A nanobody against a Campylobacter lanienae integrase

The surface we are looking at is a patch of short helices, loops and strands on a tyrosine-type recombinase/integrase from Campylobacter lanienae. Acidic side chains run across it, mixed with polar, hydrophobic and a few basic ones, and a nanobody covers it. The complexes are all computer models, so every binding outcome is a prediction rather than a measurement.

The target sequence is: MDNKLDLSTKRAIYLQILCVNRPINTASAKWSDIDLENKIWTIPANQMKTKSAHEITLSSYAFKILKEQHMFKIIDSPFVFPALNANGHLHRDTISKAIRNLGG

The starting nanobody is: QVQLQESGGGLVQPGGSLRLSCAASGSVSNLIRMGWYRQTPGNQRELVATINKYGIKRYADSLKGRFTISRENAENTVYLQMNSLKPEDTAIYYCKYELPGRTSPYVSYWGQGTQVTVSS

A model of the two together, with the target as the first chain:
Amino acid sequence: MDNKLDLSTKRAIYLQILCVNRPINTASAKWSDIDLENKIWTIPANQMKTKSAHEITLSSYAFKILKEQHMFKIIDSPFVFPALNANGHLHRDTISKAIRNLGG
Amino acid sequence: QVQLQESGGGLVQPGGSLRLSCAASGSVSNLIRMGWYRQTPGNQRELVATINKYGIKRYADSLKGRFTISRENAENTVYLQMNSLKPEDTAIYYCKYELPGRTSPYVSYWGQGTQVTVSS
């Protein structure tokens, strides 16, 4: 992992790898779609190629990452990975680039 | 500022049915998730069923097929239809509503619970 990335961005990359979903799903994740008590992450239908929502069961490591991201939340945002940009959340390209670099 | 009240509990014979309801007072716009949980003495609260804002329902595996969760959006009411009740279903049943939080991802509100007793 590139040590120049902030911790929130590193958590997003780890979560992406653990859950094997699309980078946009991780980058735009909302807390309202994550059930920490039951360890379920719902991907809304509008983010799926199918027209139905998809549930991801969180592994122990994925759950730990999300708990840590929540515990160290600094700004008031509906997004799991907030950013000061027009979208309000981490760019998917940040995750995509990081995944490519792990391959190289 | 949300207060929840369960109703519909009581004593029922094995094989019987009960319908629990949970009504909310106060502002409940933008509900994220609603659910039913149950607790027996000396044990942790366990999941019974949830329904999220997309209408996706989730049930504890042991209860699949016997219990049905539903919601009435106009009145912000959640129901639990319990069929084919067994003595092991005896517990206090709690409803939970989750709404958006300001400094947390969501805020949970719990009802006070309603007793369900299944006994011959």

Positions are counted straight along each chain, without antibody numbering. Edits are always in the binder, and each mutant is built on the running best and compared with it.

We begin in CDR1, with I to L at position 32 and R to D at position 33. The isoleucine rests on target S32, while the arginine hydrogen-bonds to that residue's backbone and forms a salt bridge with target D35. This mutant is expected to be a weaker binder. It has no reliable placement on the target. An acid facing D35 plausibly turns attraction into repulsion, though the leucine may contribute.

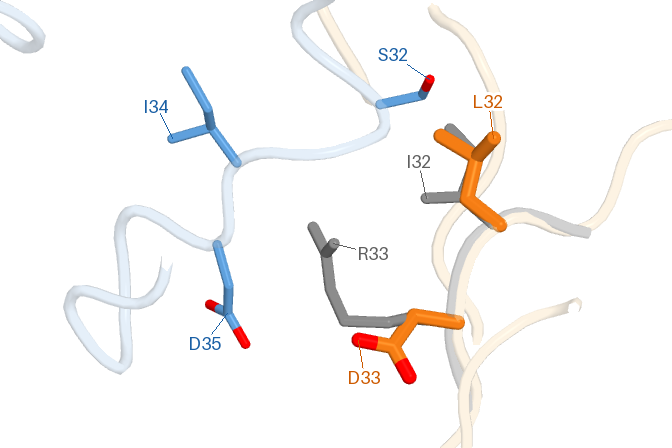
R to D at 33 and I to L at 32, overlaid on the earlier pose near target S32, I34 and D35, with old side chains gray, new ones orange and target residues blue. Each close-up shows one of several predicted models, with close polar atoms joined by dashes; some don't hold up in repeat predictions, and the text doesn't count them.

In CDR3, take P to S at position 105 and Y to F at position 106. The proline lies against target W31 and H70, and the tyrosine hydrogen-bonds to the backbone of target L36. The expectation is a weaker binder, with no dependable docking. Serine offers less nonpolar surface and more flexibility than proline, but we cannot separate the edits.

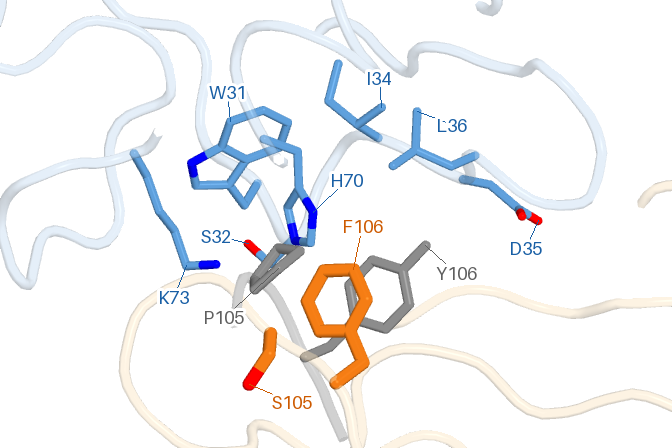
Y to F at 106 and P to S at 105, near target W31, L36 and H70.

Now pair R to S at position 33 with T to I at position 50, in CDR2. The arginine holds target D35, and the threonine only grazes target N38. We expect a weaker binder here, and the model finds no convincing arrangement. Losing the positive charge is a likely cause, although the isoleucine is not tested alone.

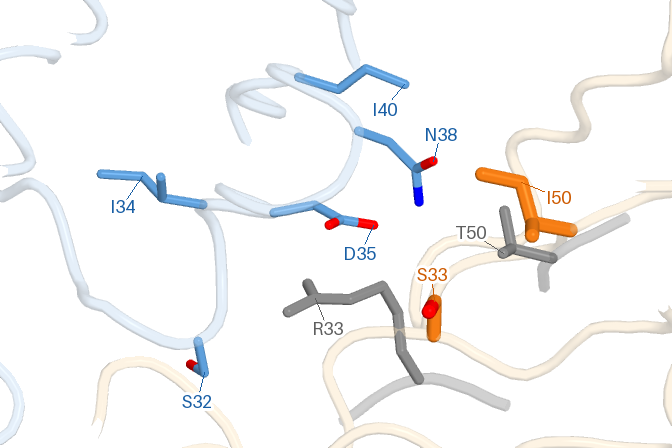
R to S at 33 and T to I at 50, near target S32, D35 and N38.

The next mutant has K to G at position 53 and P to L at position 105. The lysine hydrogen-bonds to target S32, and the proline sits on target W31 and H70. It is expected to bind more weakly, and its position on the target is uncertain. Glycine removes a polar contact and leucine gives up proline's rigid ring; either could matter.

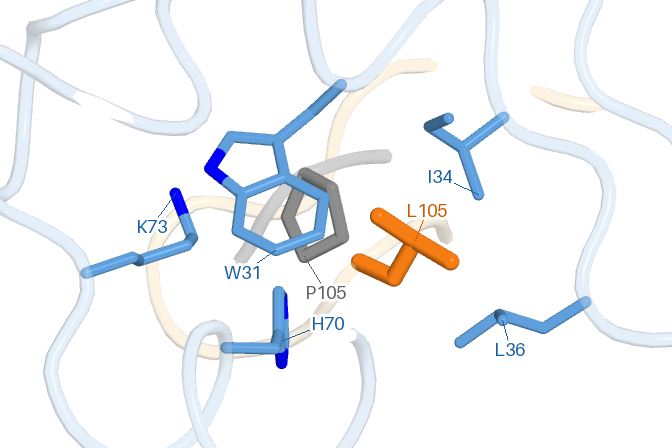
P to L at 105, near target W31, L36 and H70.

Consider V to I at position 28 with Y to F at position 106. The valine makes no lasting contact, while the tyrosine bonds to the backbone of target L36. A weaker binder is expected, again without a trustworthy placement. Suspicion falls on the phenylalanine, which has now featured in two weaker mutants, though never alone.

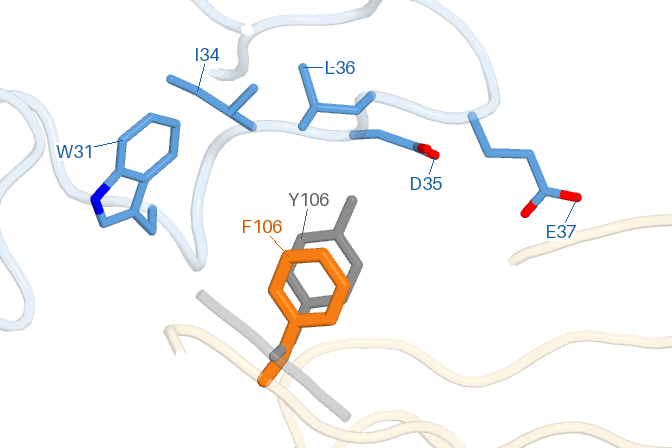
Y to F at 106, near target I34, L36 and E37.

Then comes R to H at position 58, with Y to I at position 106. The arginine leans on target I40, and the tyrosine has its bond to target L36. This mutant is expected to be a stronger binder, and it becomes the running best. Histidine keeps the I40 contact, and isoleucine just brushes target W31, S32 and I34. Elsewhere, binder L47 meets target N38, and binder E98 is no longer close to the like charge of target E37. That relief may help, though neither edit can claim the credit. The tyrosine's hydrogen bond is apparently dispensable, so its loss alone would not explain the phenylalanine mutants.

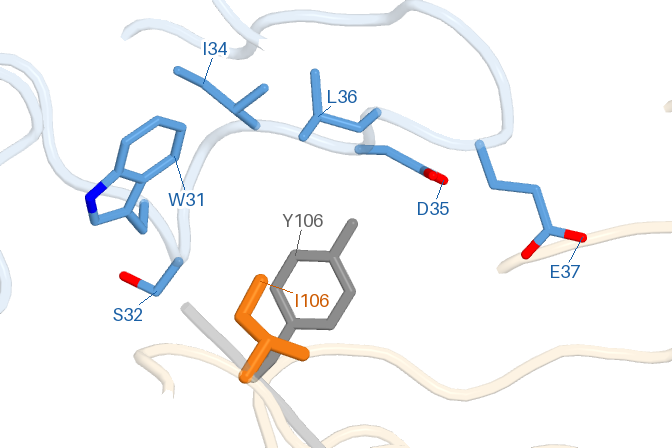
Y to I at 106, near target W31, S32, I34 and L36.

On this new background, try R to N at position 33. The arginine now hydrogen-bonds to the backbone of target I34 and still pairs with target D35. The result is expected to be a far weaker binder, with no credible docking. Asparagine is short and neutral, so lost reach or lost charge could be responsible.

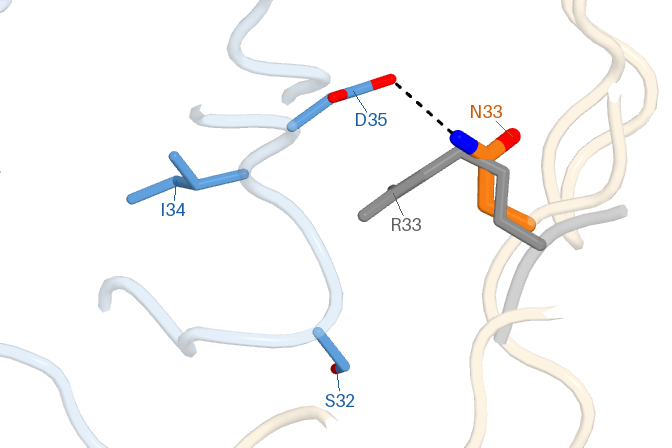
R to N at 33, near target S32, I34 and D35.

Next are I to P at position 32 and T to S at position 103. The isoleucine touches target S32, and the threonine skims target K73 and D76. We expect a much weaker binder, and the model cannot place it reliably. Proline may distort CDR1 right beside binder R33, though the serine's share is unknown.

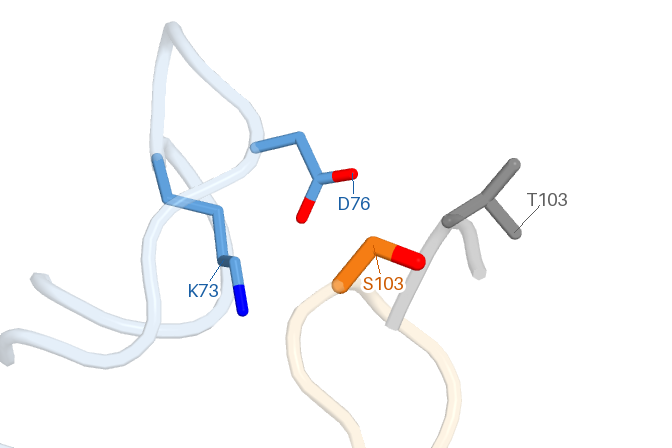
T to S at 103, near target K73 and D76.

Back in CDR1, the edit is R to Q at position 33, replacing the partner of target D35 and the I34 backbone. Here a far weaker binder is expected, with no settled placement. Glutamine reaches further than asparagine and can also hydrogen-bond, which points to charge as the missing ingredient.

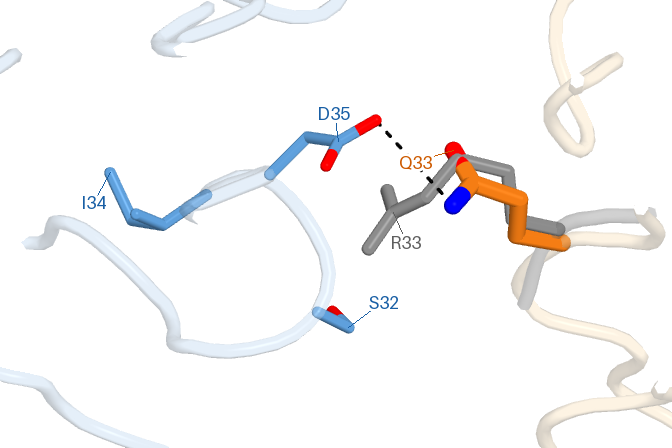
R to Q at 33, near target S32, I34 and D35.

Now combine H to R at position 58 with T to I at position 103. The histidine rests on target I40, and the threonine is in faint contact with target K73 and D76. This combination is expected to be a weaker binder. Arginine keeps I40 and adds a salt bridge to target E55, while isoleucine stays peripheral. Binder E98, however, is back near target E37, and that repulsion may outweigh the new bridge.

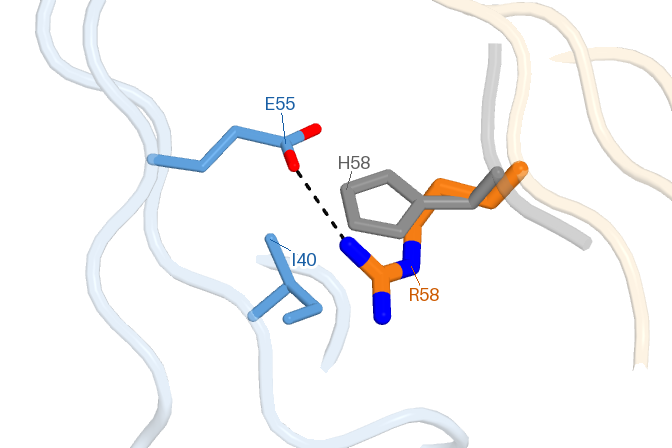
H to R at 58, near target I40 and E55.

In CDR3, take E to L at position 98. In the running best, this glutamate sits close to target D35, another acid. The mutant is expected to be a far stronger binder, and it takes over as the running best. Leucine lies against target E37, and the nanobody shifts. Binder I32 gains contact with target D35, and binder Y54 with target A53. Binder R33 adds a salt bridge to target E55 but loses its I34 bond and its close packing on D35, and binder Y37 loses a hydrogen bond to target N38. The likeliest reason for the gain is the removal of a negative charge from an acidic neighborhood.

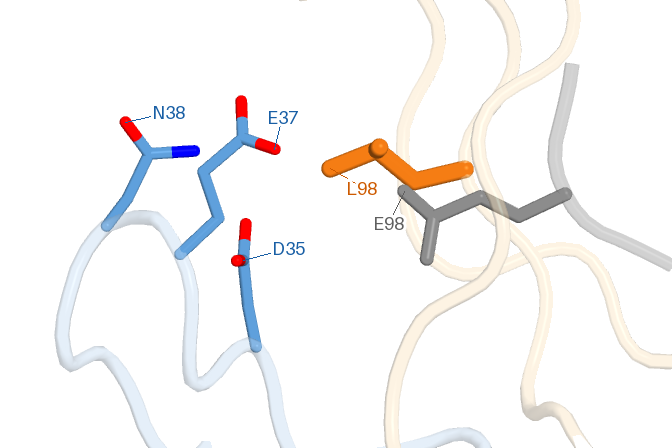
E to L at 98, near target D35, E37 and N38.

From there we make R to K at position 33, where arginine bridges target D35 and E55. A stronger binder is expected, and this edit is carried forward too. Lysine lies along D35 and pairs with both D35 and target E37. Binder I106 gains contact with target L36, while binder L98 comes away from E37. Lysine keeps the charge that the other replacements lacked, and its compact tip may fit these neighboring acids better.

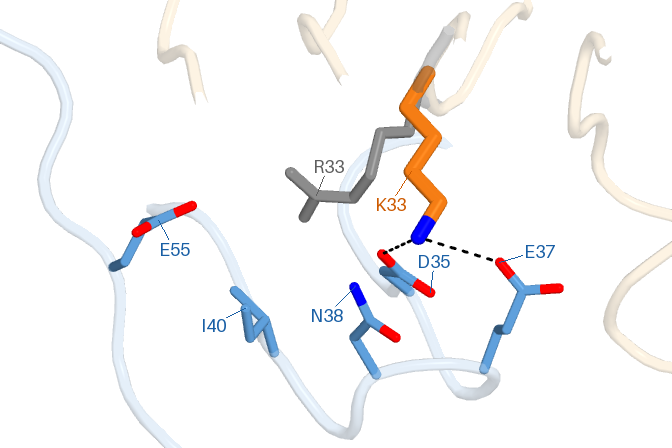
R to K at 33, near target D35, E37 and E55.

In CDR2, we have I to S at position 56, where isoleucine covers target A53 and E55. We expect this one to be a weaker binder. Serine hydrogen-bonds to E55, but binder N52 loses its bond to target T42, binder Y54 leaves A53, and binder H58 lets go of E55. The isoleucine's bulk probably helps seat the whole loop.

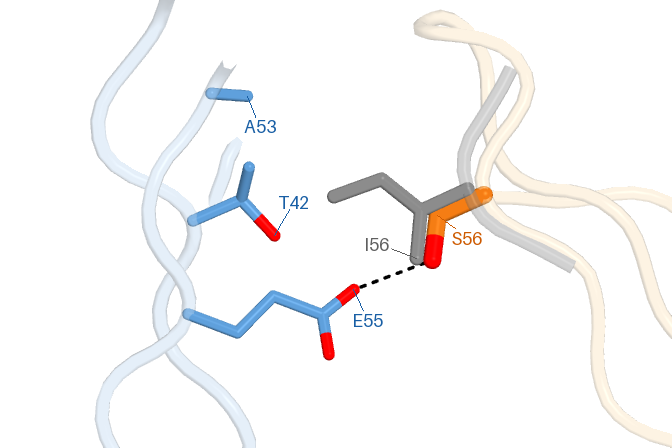
I to S at 56, near target T42, A53 and E55.

Take K to R at position 53 together with P to A at position 100. The lysine hydrogen-bonds to target S32 and pairs with target D33, and the proline touches target W31 and S32. The mutant is expected to bind about as well, so the running best stays. Arginine only rests on S32, alanine keeps W31, and binder I32 picks up target I34. The contacts do not make clear why the lost polar bonds cost so little.

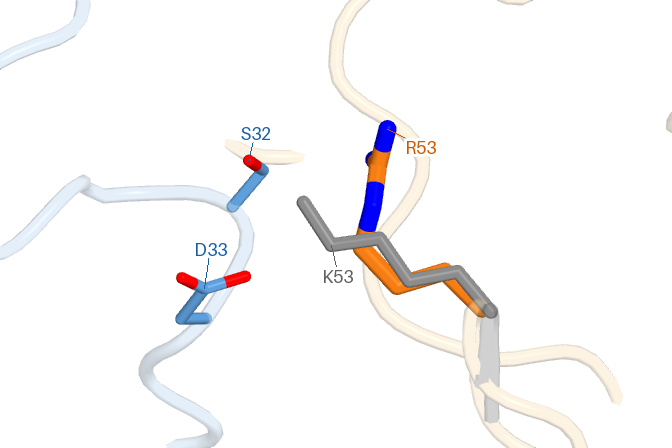
K to R at 53, near target S32 and D33.

Now try H to R at position 58 by itself, where histidine currently hydrogen-bonds to target E55. Predicted binding is essentially unchanged, and histidine stays. Arginine forms a salt bridge with E55, seemingly an even trade. Its earlier showing may therefore reflect the accompanying edit or the glutamate then at binder position 98.

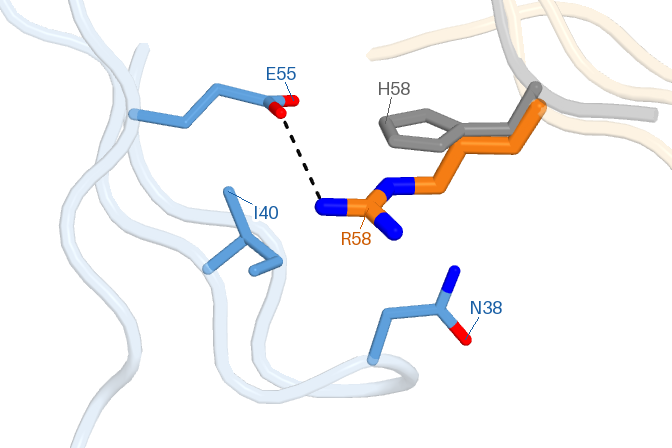
H to R at 58, near target N38, I40 and E55.

Another single edit is P to S at position 100, the proline that lies on target W31 and S32. The expected binder is neither stronger nor weaker, and the edit is not kept. As with alanine, contact with W31 survives and binder I32 gains target I34, suggesting that a small residue is enough here.

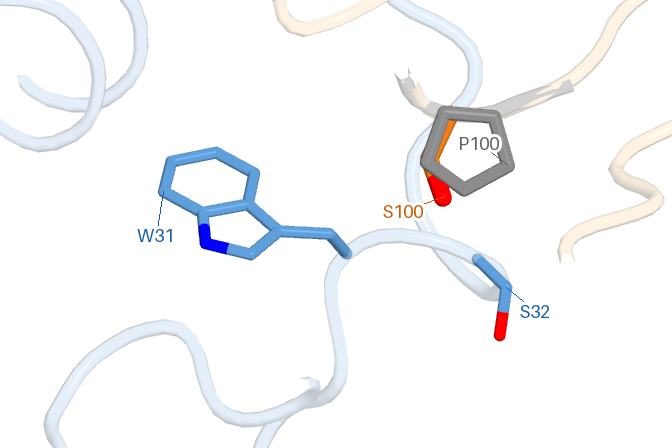
P to S at 100, near target W31 and S32.

In CDR1, consider I to T at position 32, where isoleucine sits against target S32 and D35. This mutant is expected to be a much weaker binder. Threonine keeps those contacts and even hydrogen-bonds to the S32 backbone. But binder K33 loses its packing on D35 and its bridge to target E37, and binder I106 also loses E37. Isoleucine may be what holds the neighboring lysine in position.

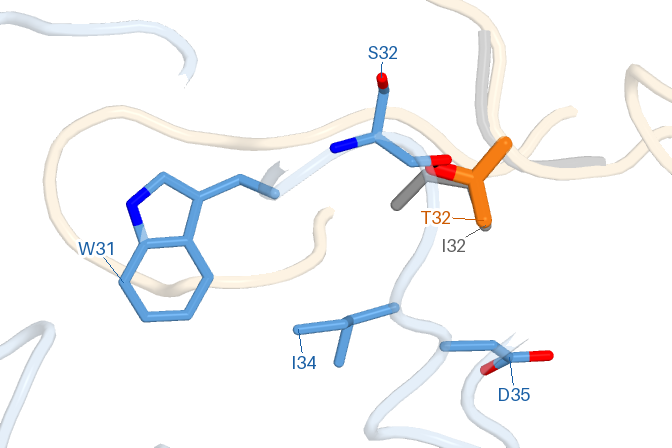
I to T at 32, near target S32, I34 and D35.

Now pair I to Y at position 32 with P to L at position 100. The isoleucine contacts target S32 and D35, and the proline target W31 and S32. We expect a far weaker binder, and no reliable complex emerges. Two larger side chains may crowd the area around S32, though we cannot apportion the effect.

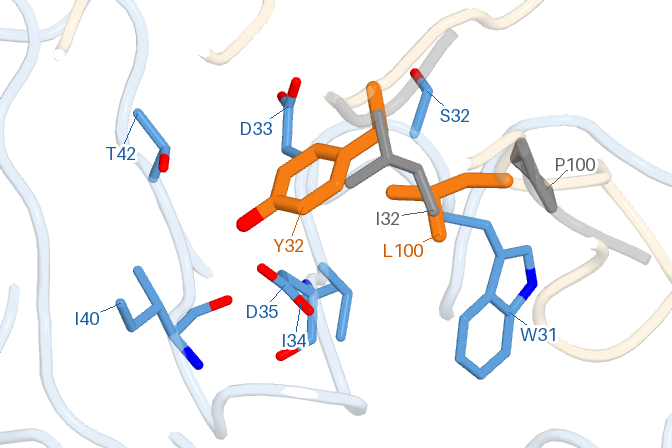
I to Y at 32 and P to L at 100, overlaid on the earlier pose near target W31, S32 and D35.

The best design overall carries R to K at position 33, R to H at position 58, E to L at position 98 and Y to I at position 106. Its interface is modeled with confidence, and it is expected to be a far stronger binder than the start.

Its sequence is: QVQLQESGGGLVQPGGSLRLSCAASGSVSNLIKMGWYRQTPGNQRELVATINKYGIKHYADSLKGRFTISRENAENTVYLQMNSLKPEDTAIYYCKYLLPGRTSPIVSYWGQGTQVTVSS

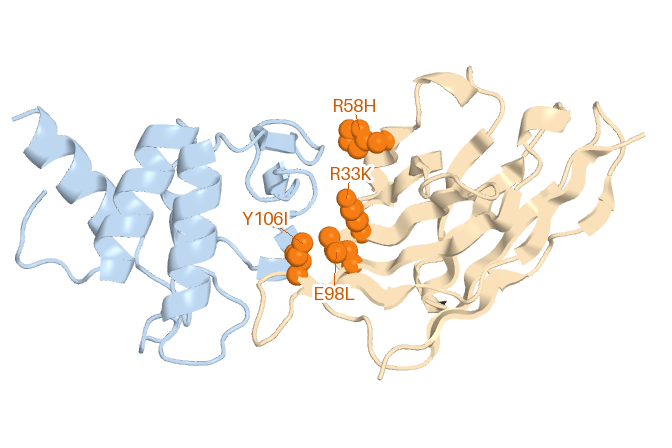
The whole final complex, with the target pale blue, the binder pale orange and the side chains that differ from the start as orange spheres.

So what does this target want? The predictions favor positive charge facing its acidic loop: binder K33 against target D35 and E37, joined by binder K96 at E37, with an uncharged residue such as leucine at position 98. They favor isoleucine at binder positions 32 and 56, apparently to seat CDR1 and CDR2. Around this core, binder Y54 bonds to target D33 and covers T42, P44 and A53, binder P105 and I106 lie on target L36, and binder R102 pairs with target D76, though none of these is tested alone. There is latitude at binder position 58, where histidine or arginine meets target E55, at 100, where small residues serve, and perhaps at 53, between lysine and arginine.

The predictions argue against an acid at binder position 98, a neutral or acidic residue at 33, and trading isoleucine at 32 or 56 for a small polar side chain, even when it brings a new hydrogen bond.